Designing a minibinder against ribonuclease VapC

The target is ribonuclease VapC from Actinomycetes.

Target sequence: MRQEQFLVDASALVRLTRDDTAIEMWGRQLTAGLLAVCPVTELEILYSARSPAHRDELRTLLREAFTGVLVPDRVWERAADVQAAMTDRGTHRSAGPVDLLVAACAELLDLTLLHYDADFDAVAVVTGQRTRWLAEPGSIA

Starting binder sequence: MSEEEREKAWEVLEELQEKYGRLNNPIISPDGLQFGNLIIYPKKNGEVEVYEMTEEELRNPQEVYRELKRRDQ

Structure prediction before any mutation:
């Protein structure tokens, strides 16, 4: 029985690591290996490291808790195409370069994008890709 | 991977995890799954190949996927 698989954006990931309600809601999917994190998001999290030892701790936690992904070769071309399509609609400033890369990675791997950031709604208007809010918007900090 | 190919690859992954325990979390790619030094590659004929990578191949799994895909043509 195949279950839905997710690529977790930084906005959702941060909340999963610190909000007990979010952990309870998604704990089953996490332990089943259904939540993946891409290298772009890993870089975002590791940006906050205070020392080499702290970086190693964060990296280990991410790698032990989440399924990894191999970033598809076409992610750069797809992110640019999406940005162009958003520009045609006048909405391109709604998603920064990192958001575009994470969204393209999820789309090309056919993973649902798990997030807590309305900017991904603007991306999905253009791509039609599956997205999922971690929780009701505004229900958690 | 197609939805069917992904499903077959995950079934093989689960079997390997049961047999060998959890060595590492898997890595999802466009053409298969990686589990430690193994690539789980669903072929067009419906079979799933489990390819064991060398230490050198582990440094560049994309090249291994390209070769597996070429052989599957």

Nothing here is measured in a lab: the structures and the effect of every substitution are computer predictions.

1. Is the combination E3A, R6L, R22K and I28L likely to hurt the binder's interaction with the target? Result: Yes, it is predicted to hurt, so the starting design remains the running best. In the binder's loop, L28 keeps the backbone hydrogen bonds to target G68 and L70 and the contact with L111, but loses T67. In the first helix, R6L gives up a salt bridge to target D110 and hydrogen bonds to Q5 and the L109 and D110 backbone. Binder E3 and R22 have little or no contact to lose. The losses at positions 6 and 28 are plausible causes, though neither is isolated.

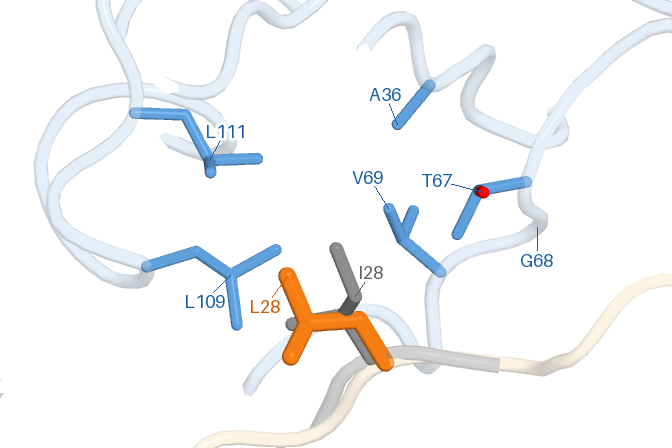
Binder I28L, with the old side chain in gray, the new one in orange, and target residues including T67, G68 and L111 in blue. Dashes in these pictures mark polar contacts in a single prediction; the text goes by what most predictions agree on, which may be fewer bonds.

2. Would I27L give a better binder than the running best? Result: No, a worse one is predicted, and it is dropped. In the binder's loop, I27 lies against target G68, V69 and L70, whereas L27 reaches only G68. The two side chains are the same size and both hydrophobic, so shape probably matters: isoleucine branches closer to the backbone and seems to fit this stretch better.

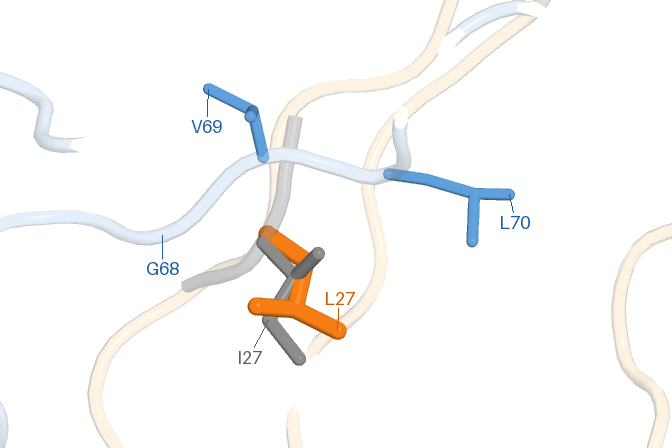
Binder I27L beside target G68, V69 and L70.

3. Is the P30E mutant better, worse or a tie? Result: Better, by prediction, and it becomes the running best. In the binder's loop, E30 keeps proline's contacts with target P72 and L109 and adds a salt bridge to target R74. The gain probably comes from pairing with a positive charge that proline leaves unused.

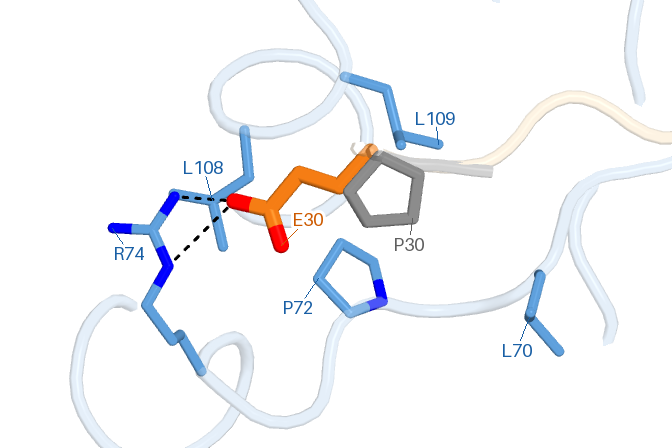
Binder P30E near target P72, R74 and L109.

4. True or false: does the E7D mutant bind less tightly than the running best? Result: False; predicted binding is roughly equal, and the running best stands. Shortening this acidic side chain in the first helix leaves it only grazing target R2. Meanwhile, binder W10 comes to rest against R2 and binder E14 forms a salt bridge with it, which may make up the difference.

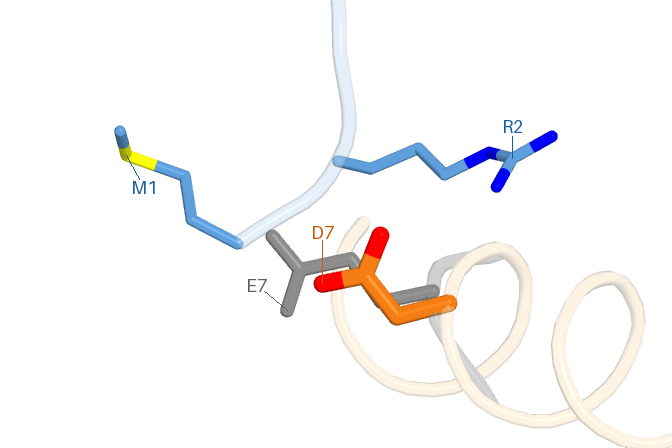
Binder E7D beside target M1 and R2.

5. Which way does affinity move with E7D, N24P, N25P and L58M? Result: Upward, in the prediction, and all four enter the running best. In the loop, binder N25 hydrogen-bonds to the backbone of target R63, E64 and F66, while P25 nestles against those same residues. Binder positions 24 and 58 make no lasting contact before or after, and D7 only brushes target M1 and R2. The adjacent prolines may stiffen the loop in a useful shape, but only E7D has been tested alone, and it ties.

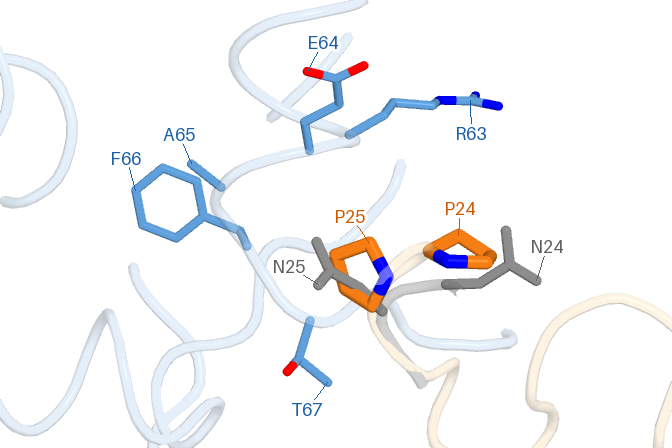
Binder N24P and N25P alongside target R63 through T67.

6. Is R22S likely to hurt the interaction? Result: No, the modelled interaction stays about the same, and the substitution is not kept. Neither arginine nor serine at this loop position holds a steady contact with the target here, which may be why removing the charge matters so little.

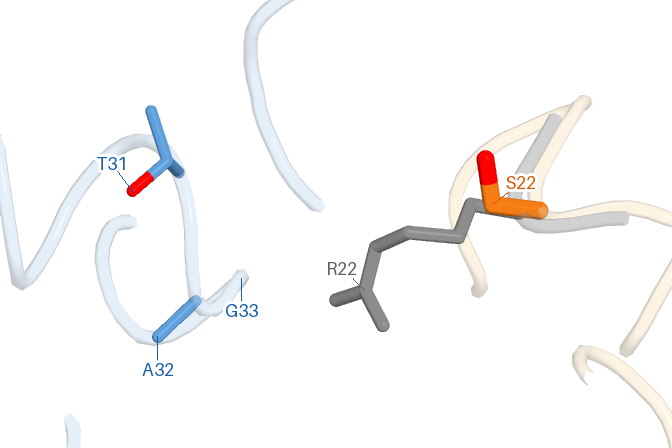
Binder R22S with target T31, A32 and G33.

7. Would R22P with P26R make a better binder? Result: No, a far worse one is predicted, and the running best stays. The mutant cannot be placed on the target with confidence, so its contacts are unknown. Beforehand, binder P26 makes a backbone hydrogen bond with target G68, and its ring may hold the loop in shape for that pairing. Removing this proline, or adding one at position 22, could distort the loop.

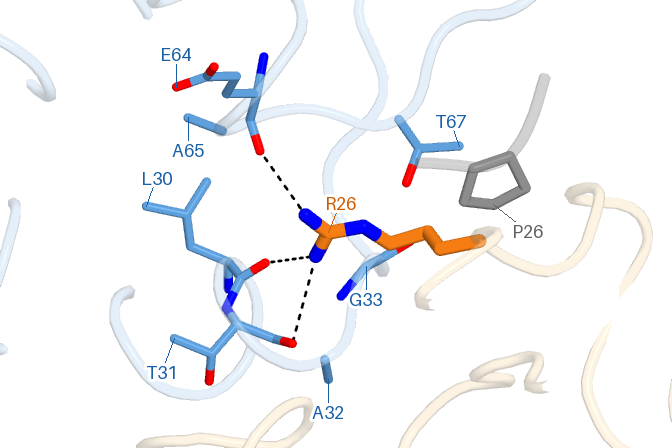
Binder P26R with target residues including T31, E64, A65 and T67.

8. Which tag fits E14L, P26E, E30Q and P61A together: better, worse or tie? Result: Worse, by a large predicted margin, and none is kept. No reliable bound arrangement emerges. In the running best, binder E14 has no steady partner and P61 only skims target L70, so the loop substitutions are likelier causes. E30Q removes the charge that pairs with target R74, and P26E alters the residue bonded to target G68. Both mutants that replace P26 fare very badly, though each carries other changes.

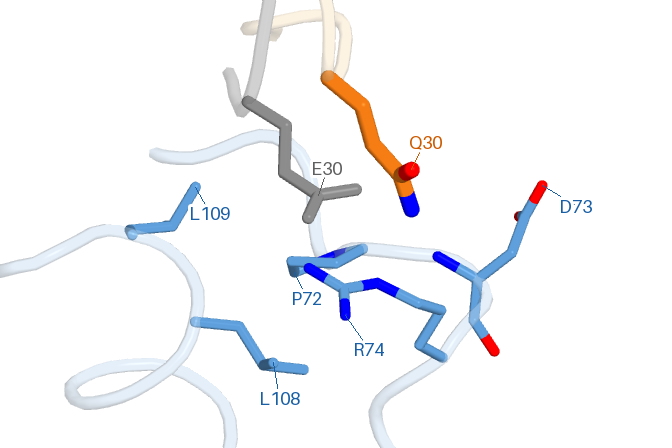
Binder E30Q, laid onto the earlier design's pose, near target P72, D73 and R74.

9. True or false: does the mutant with R6A and P25R bind less tightly than the running best? Result: False; computed binding is about equal, and the pair is set aside. In the loop, R25 hydrogen-bonds to the backbone of target L30, T31, E64 and A65 and lies against E64, A65 and F66. In the first helix, A6 loses the hydrogen bonds to target Q5 and L109, while binder D7 gains a salt bridge to target R2. Gains and losses may cancel, or both substitutions may matter little.

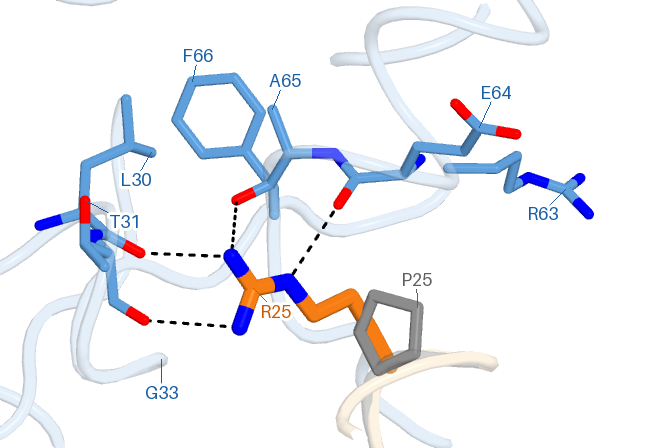
Binder P25R among target L30, T31, E64, A65 and F66.

10. In which direction does affinity move with P25T and E30P? Result: Downward, as modelled, so the running best is unchanged. Binder T25 hydrogen-bonds to the backbone of target R63 and F66 and touches E64 and F66. Binder P30 rests on target P72 and L109 but cannot pair with R74. That lost salt bridge is the likelier cause, given mutant 3, although T25 may contribute. New contacts from binder W10, L23 and P26 do not rescue the design.

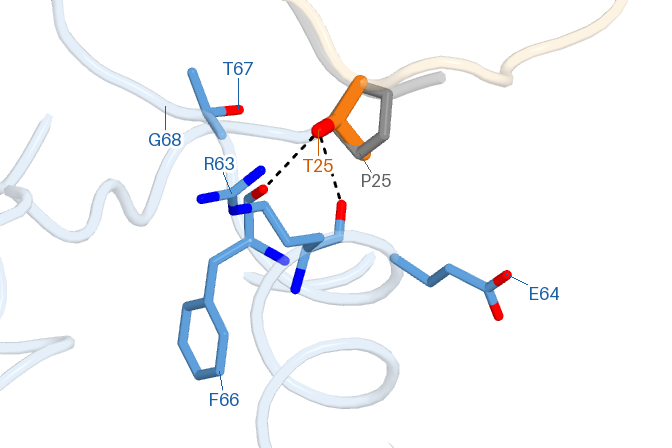
Binder P25T beside target R63, E64 and F66.

11. Are P25R and Q62R together likely to hurt the interaction? Result: No, they are predicted to help, and this mutant becomes the running best. Binder R25 again reaches the backbone of target L30, T31, E64 and A65, a role suited to a long side chain rich in hydrogen-bond donors. In the third helix, R62 keeps glutamine's contacts with target L70 and V71 and turns a hydrogen bond with D73 into a salt bridge. That charge pairing plausibly helps, but mutant 9 also carries R6A, so comparing the two cannot divide the credit.

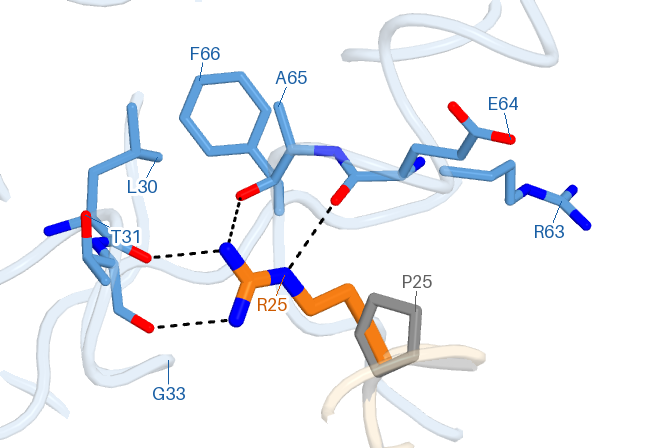
Binder P25R with target L30, T31 and R63 through F66.

12. Would E14S give a better binder than the running best? Result: No, an equivalent one is expected, and it is not carried forward. This first-helix position has no stable target contact with either side chain. Salt bridges appear elsewhere, from binder E3 to target R2 and from binder R25 to target E42, without a clear benefit.

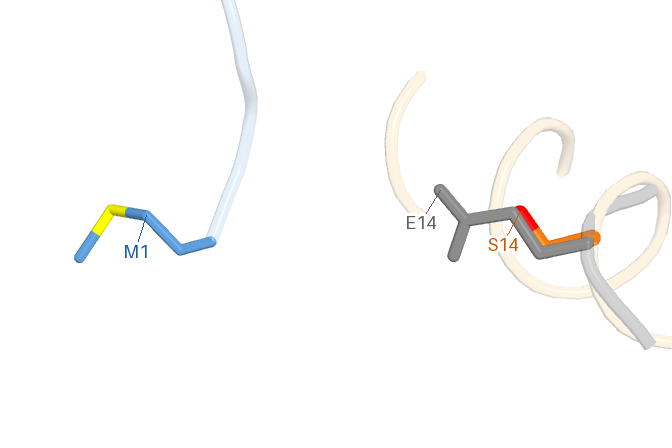
Binder E14S with target M1.

13. Is the mutant with I28D and R62K better, worse or a tie? Result: Far worse, by prediction, and it is discarded. Its position on the target is too uncertain to read contacts from. Binder I28 normally sits against target T67 and L111 while its backbone pairs with G68 and L70, and aspartate would put a charge into that largely nonpolar spot. This seems more damaging than R62K, which keeps a positive charge for target D73, but the two are not tested apart.

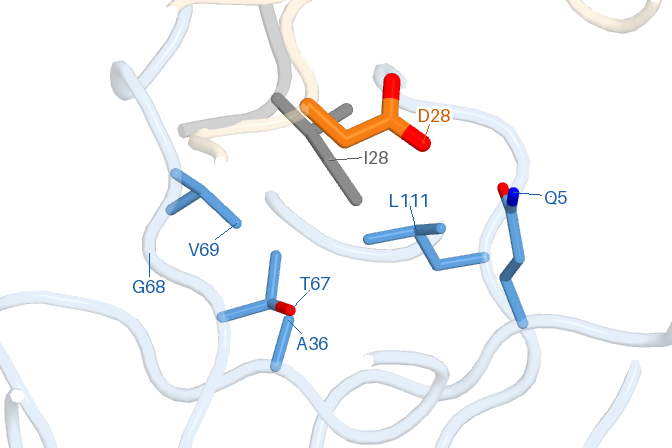
Binder I28D, laid onto the earlier design's pose, among target A36, T67, V69 and L111.

14. True or false: does the mutant with R25Y and I27P bind less tightly than the running best? Result: True; it is predicted to bind far less tightly, and neither substitution is kept. There is no dependable model of the complex. Tyrosine is unlikely to reproduce the hydrogen bonds of binder R25. Proline at 27 may spoil the fit against target G68, V69 and L70 and bend the backbone between two hydrogen-bonded neighbours. Either change could be responsible.

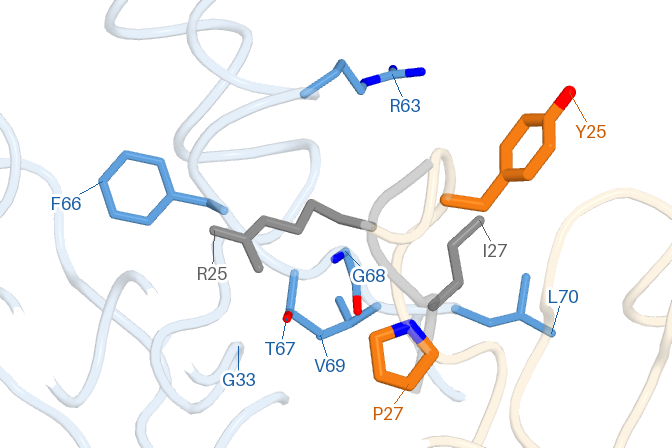
Binder R25Y and I27P, laid onto the earlier design's pose, along target R63 and F66 through L70.

15. Which way does affinity move with E11L? Result: Nowhere; predicted affinity stays about level, and the running best holds. In the first helix, E11 has no steady partner, while L11 leans on target R2. Binder R25 also picks up target E42 and the backbone of target L62. These added contacts do not explain the tie.

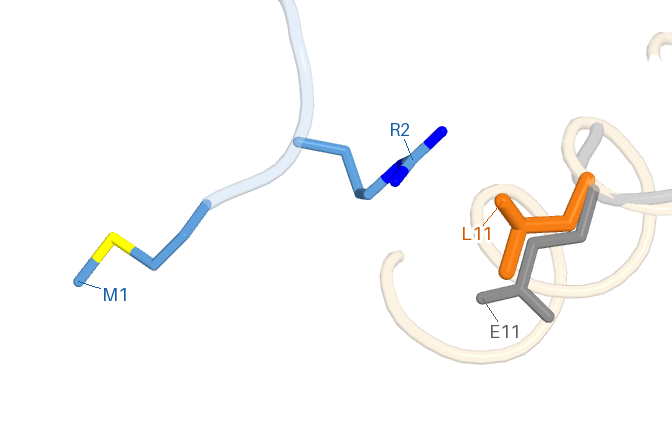
Binder E11L beside target M1 and R2.

16. Is the combination D7E, R25N, E30P and R66K likely to hurt the interaction? Result: Yes, it is expected to hurt, and all four are dropped. Binder E7 touches target R2 much as D7 does. Binder N25 bonds to the backbone of target R63, E64 and F66 but no longer reaches L30 or T31. Two salt bridges disappear: E30P loses target R74, and R66K, in the third helix, loses target D73 despite keeping its charge. The loss at position 30 fits mutants 3 and 10, though its share here is unknown.

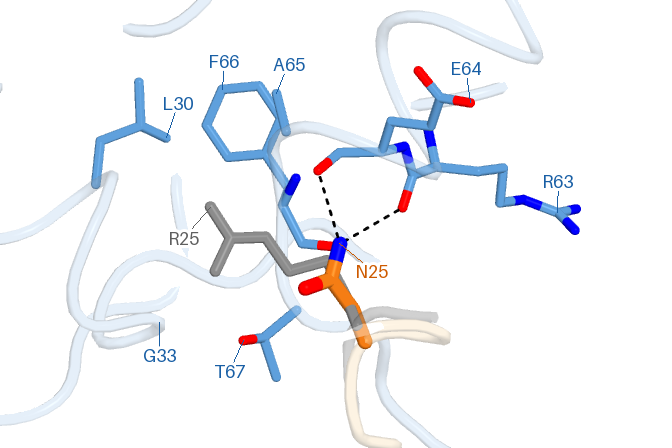
Binder R25N near target R63, E64, A65 and F66.

17. Would D7Q make a better binder? Result: No, the prediction is an equivalent binder, so D7 stays. Q7 keeps the contact with target R2 and adds M1, while binder R25 again reaches target E42 and L62. Together with mutant 4, this suggests that position 7 needs neither an exact length nor a negative charge.

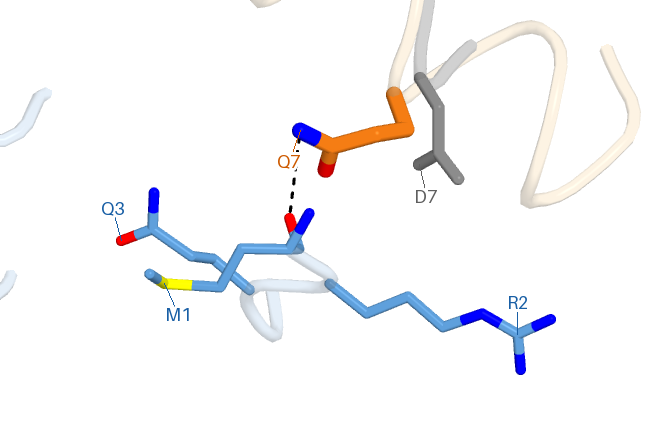
Binder D7Q beside target M1, R2 and Q3.

18. Which tag fits E14Q: better, worse or tie? Result: Tie, as computed, and the running best is unchanged. Like glutamate, glutamine at this first-helix position makes no lasting target contact, which probably accounts for the tie. Binder E3 meets target R2, and binder R25 meets target E42 and L62, again without evident gain.

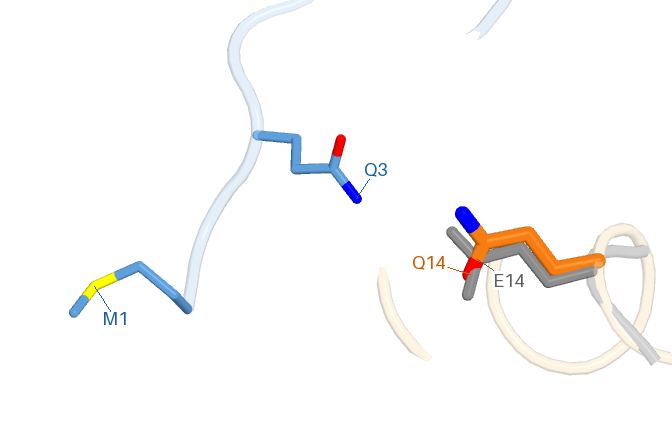
Binder E14Q with target M1 and Q3.

The best design overall is mutant 11, which differs from the start by E7D, N24P, N25R, P30E, L58M and Q62R. It is predicted to be far better than the starting design, and its interface is modelled with confidence.

Final binder sequence: MSEEERDKAWEVLEELQEKYGRLPRPIISEDGLQFGNLIIYPKKNGEVEVYEMTEEEMRNPREVYRELKRRDQ

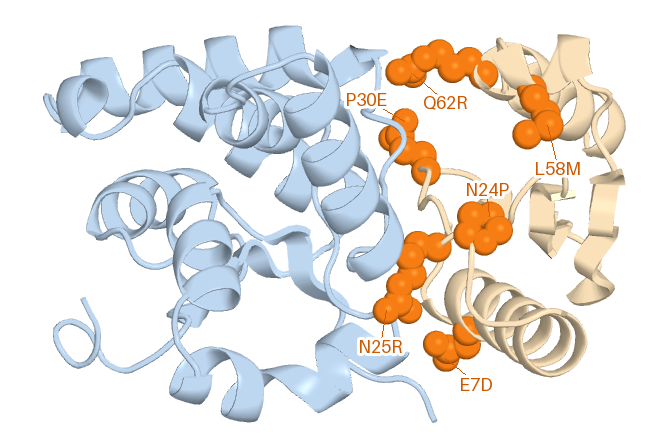
The whole final complex, with the target in pale blue, the binder in pale orange and the side chains that differ from the start as orange spheres.

Against this target, the predictions favor a binder loop whose backbone, at positions 26 and 28, pairs with target G68 and L70. Isoleucine is preferred at 27, where even leucine does worse. Proline at 26 and isoleucine at 28 also look worth keeping, although that evidence comes from combined substitutions.

Around this core, the predictions favor complementary charges. The clearest case is glutamate at binder position 30, facing target R74. The best design also sets arginines at 62 and 66 against target D73, rests Y65 on target L70, and uses arginine at 25 to reach the target's backbone, though none of these is tested alone. In the first helix, R6 and W10 contact target Q5, while positions 7, 11 and 14 tolerate the single substitutions tried without gaining from them.

The predictions argue against giving up the salt bridge to target R74 and, with less certainty about the individual causes, against replacing binder P26, putting proline at 27 or placing a charge at 28.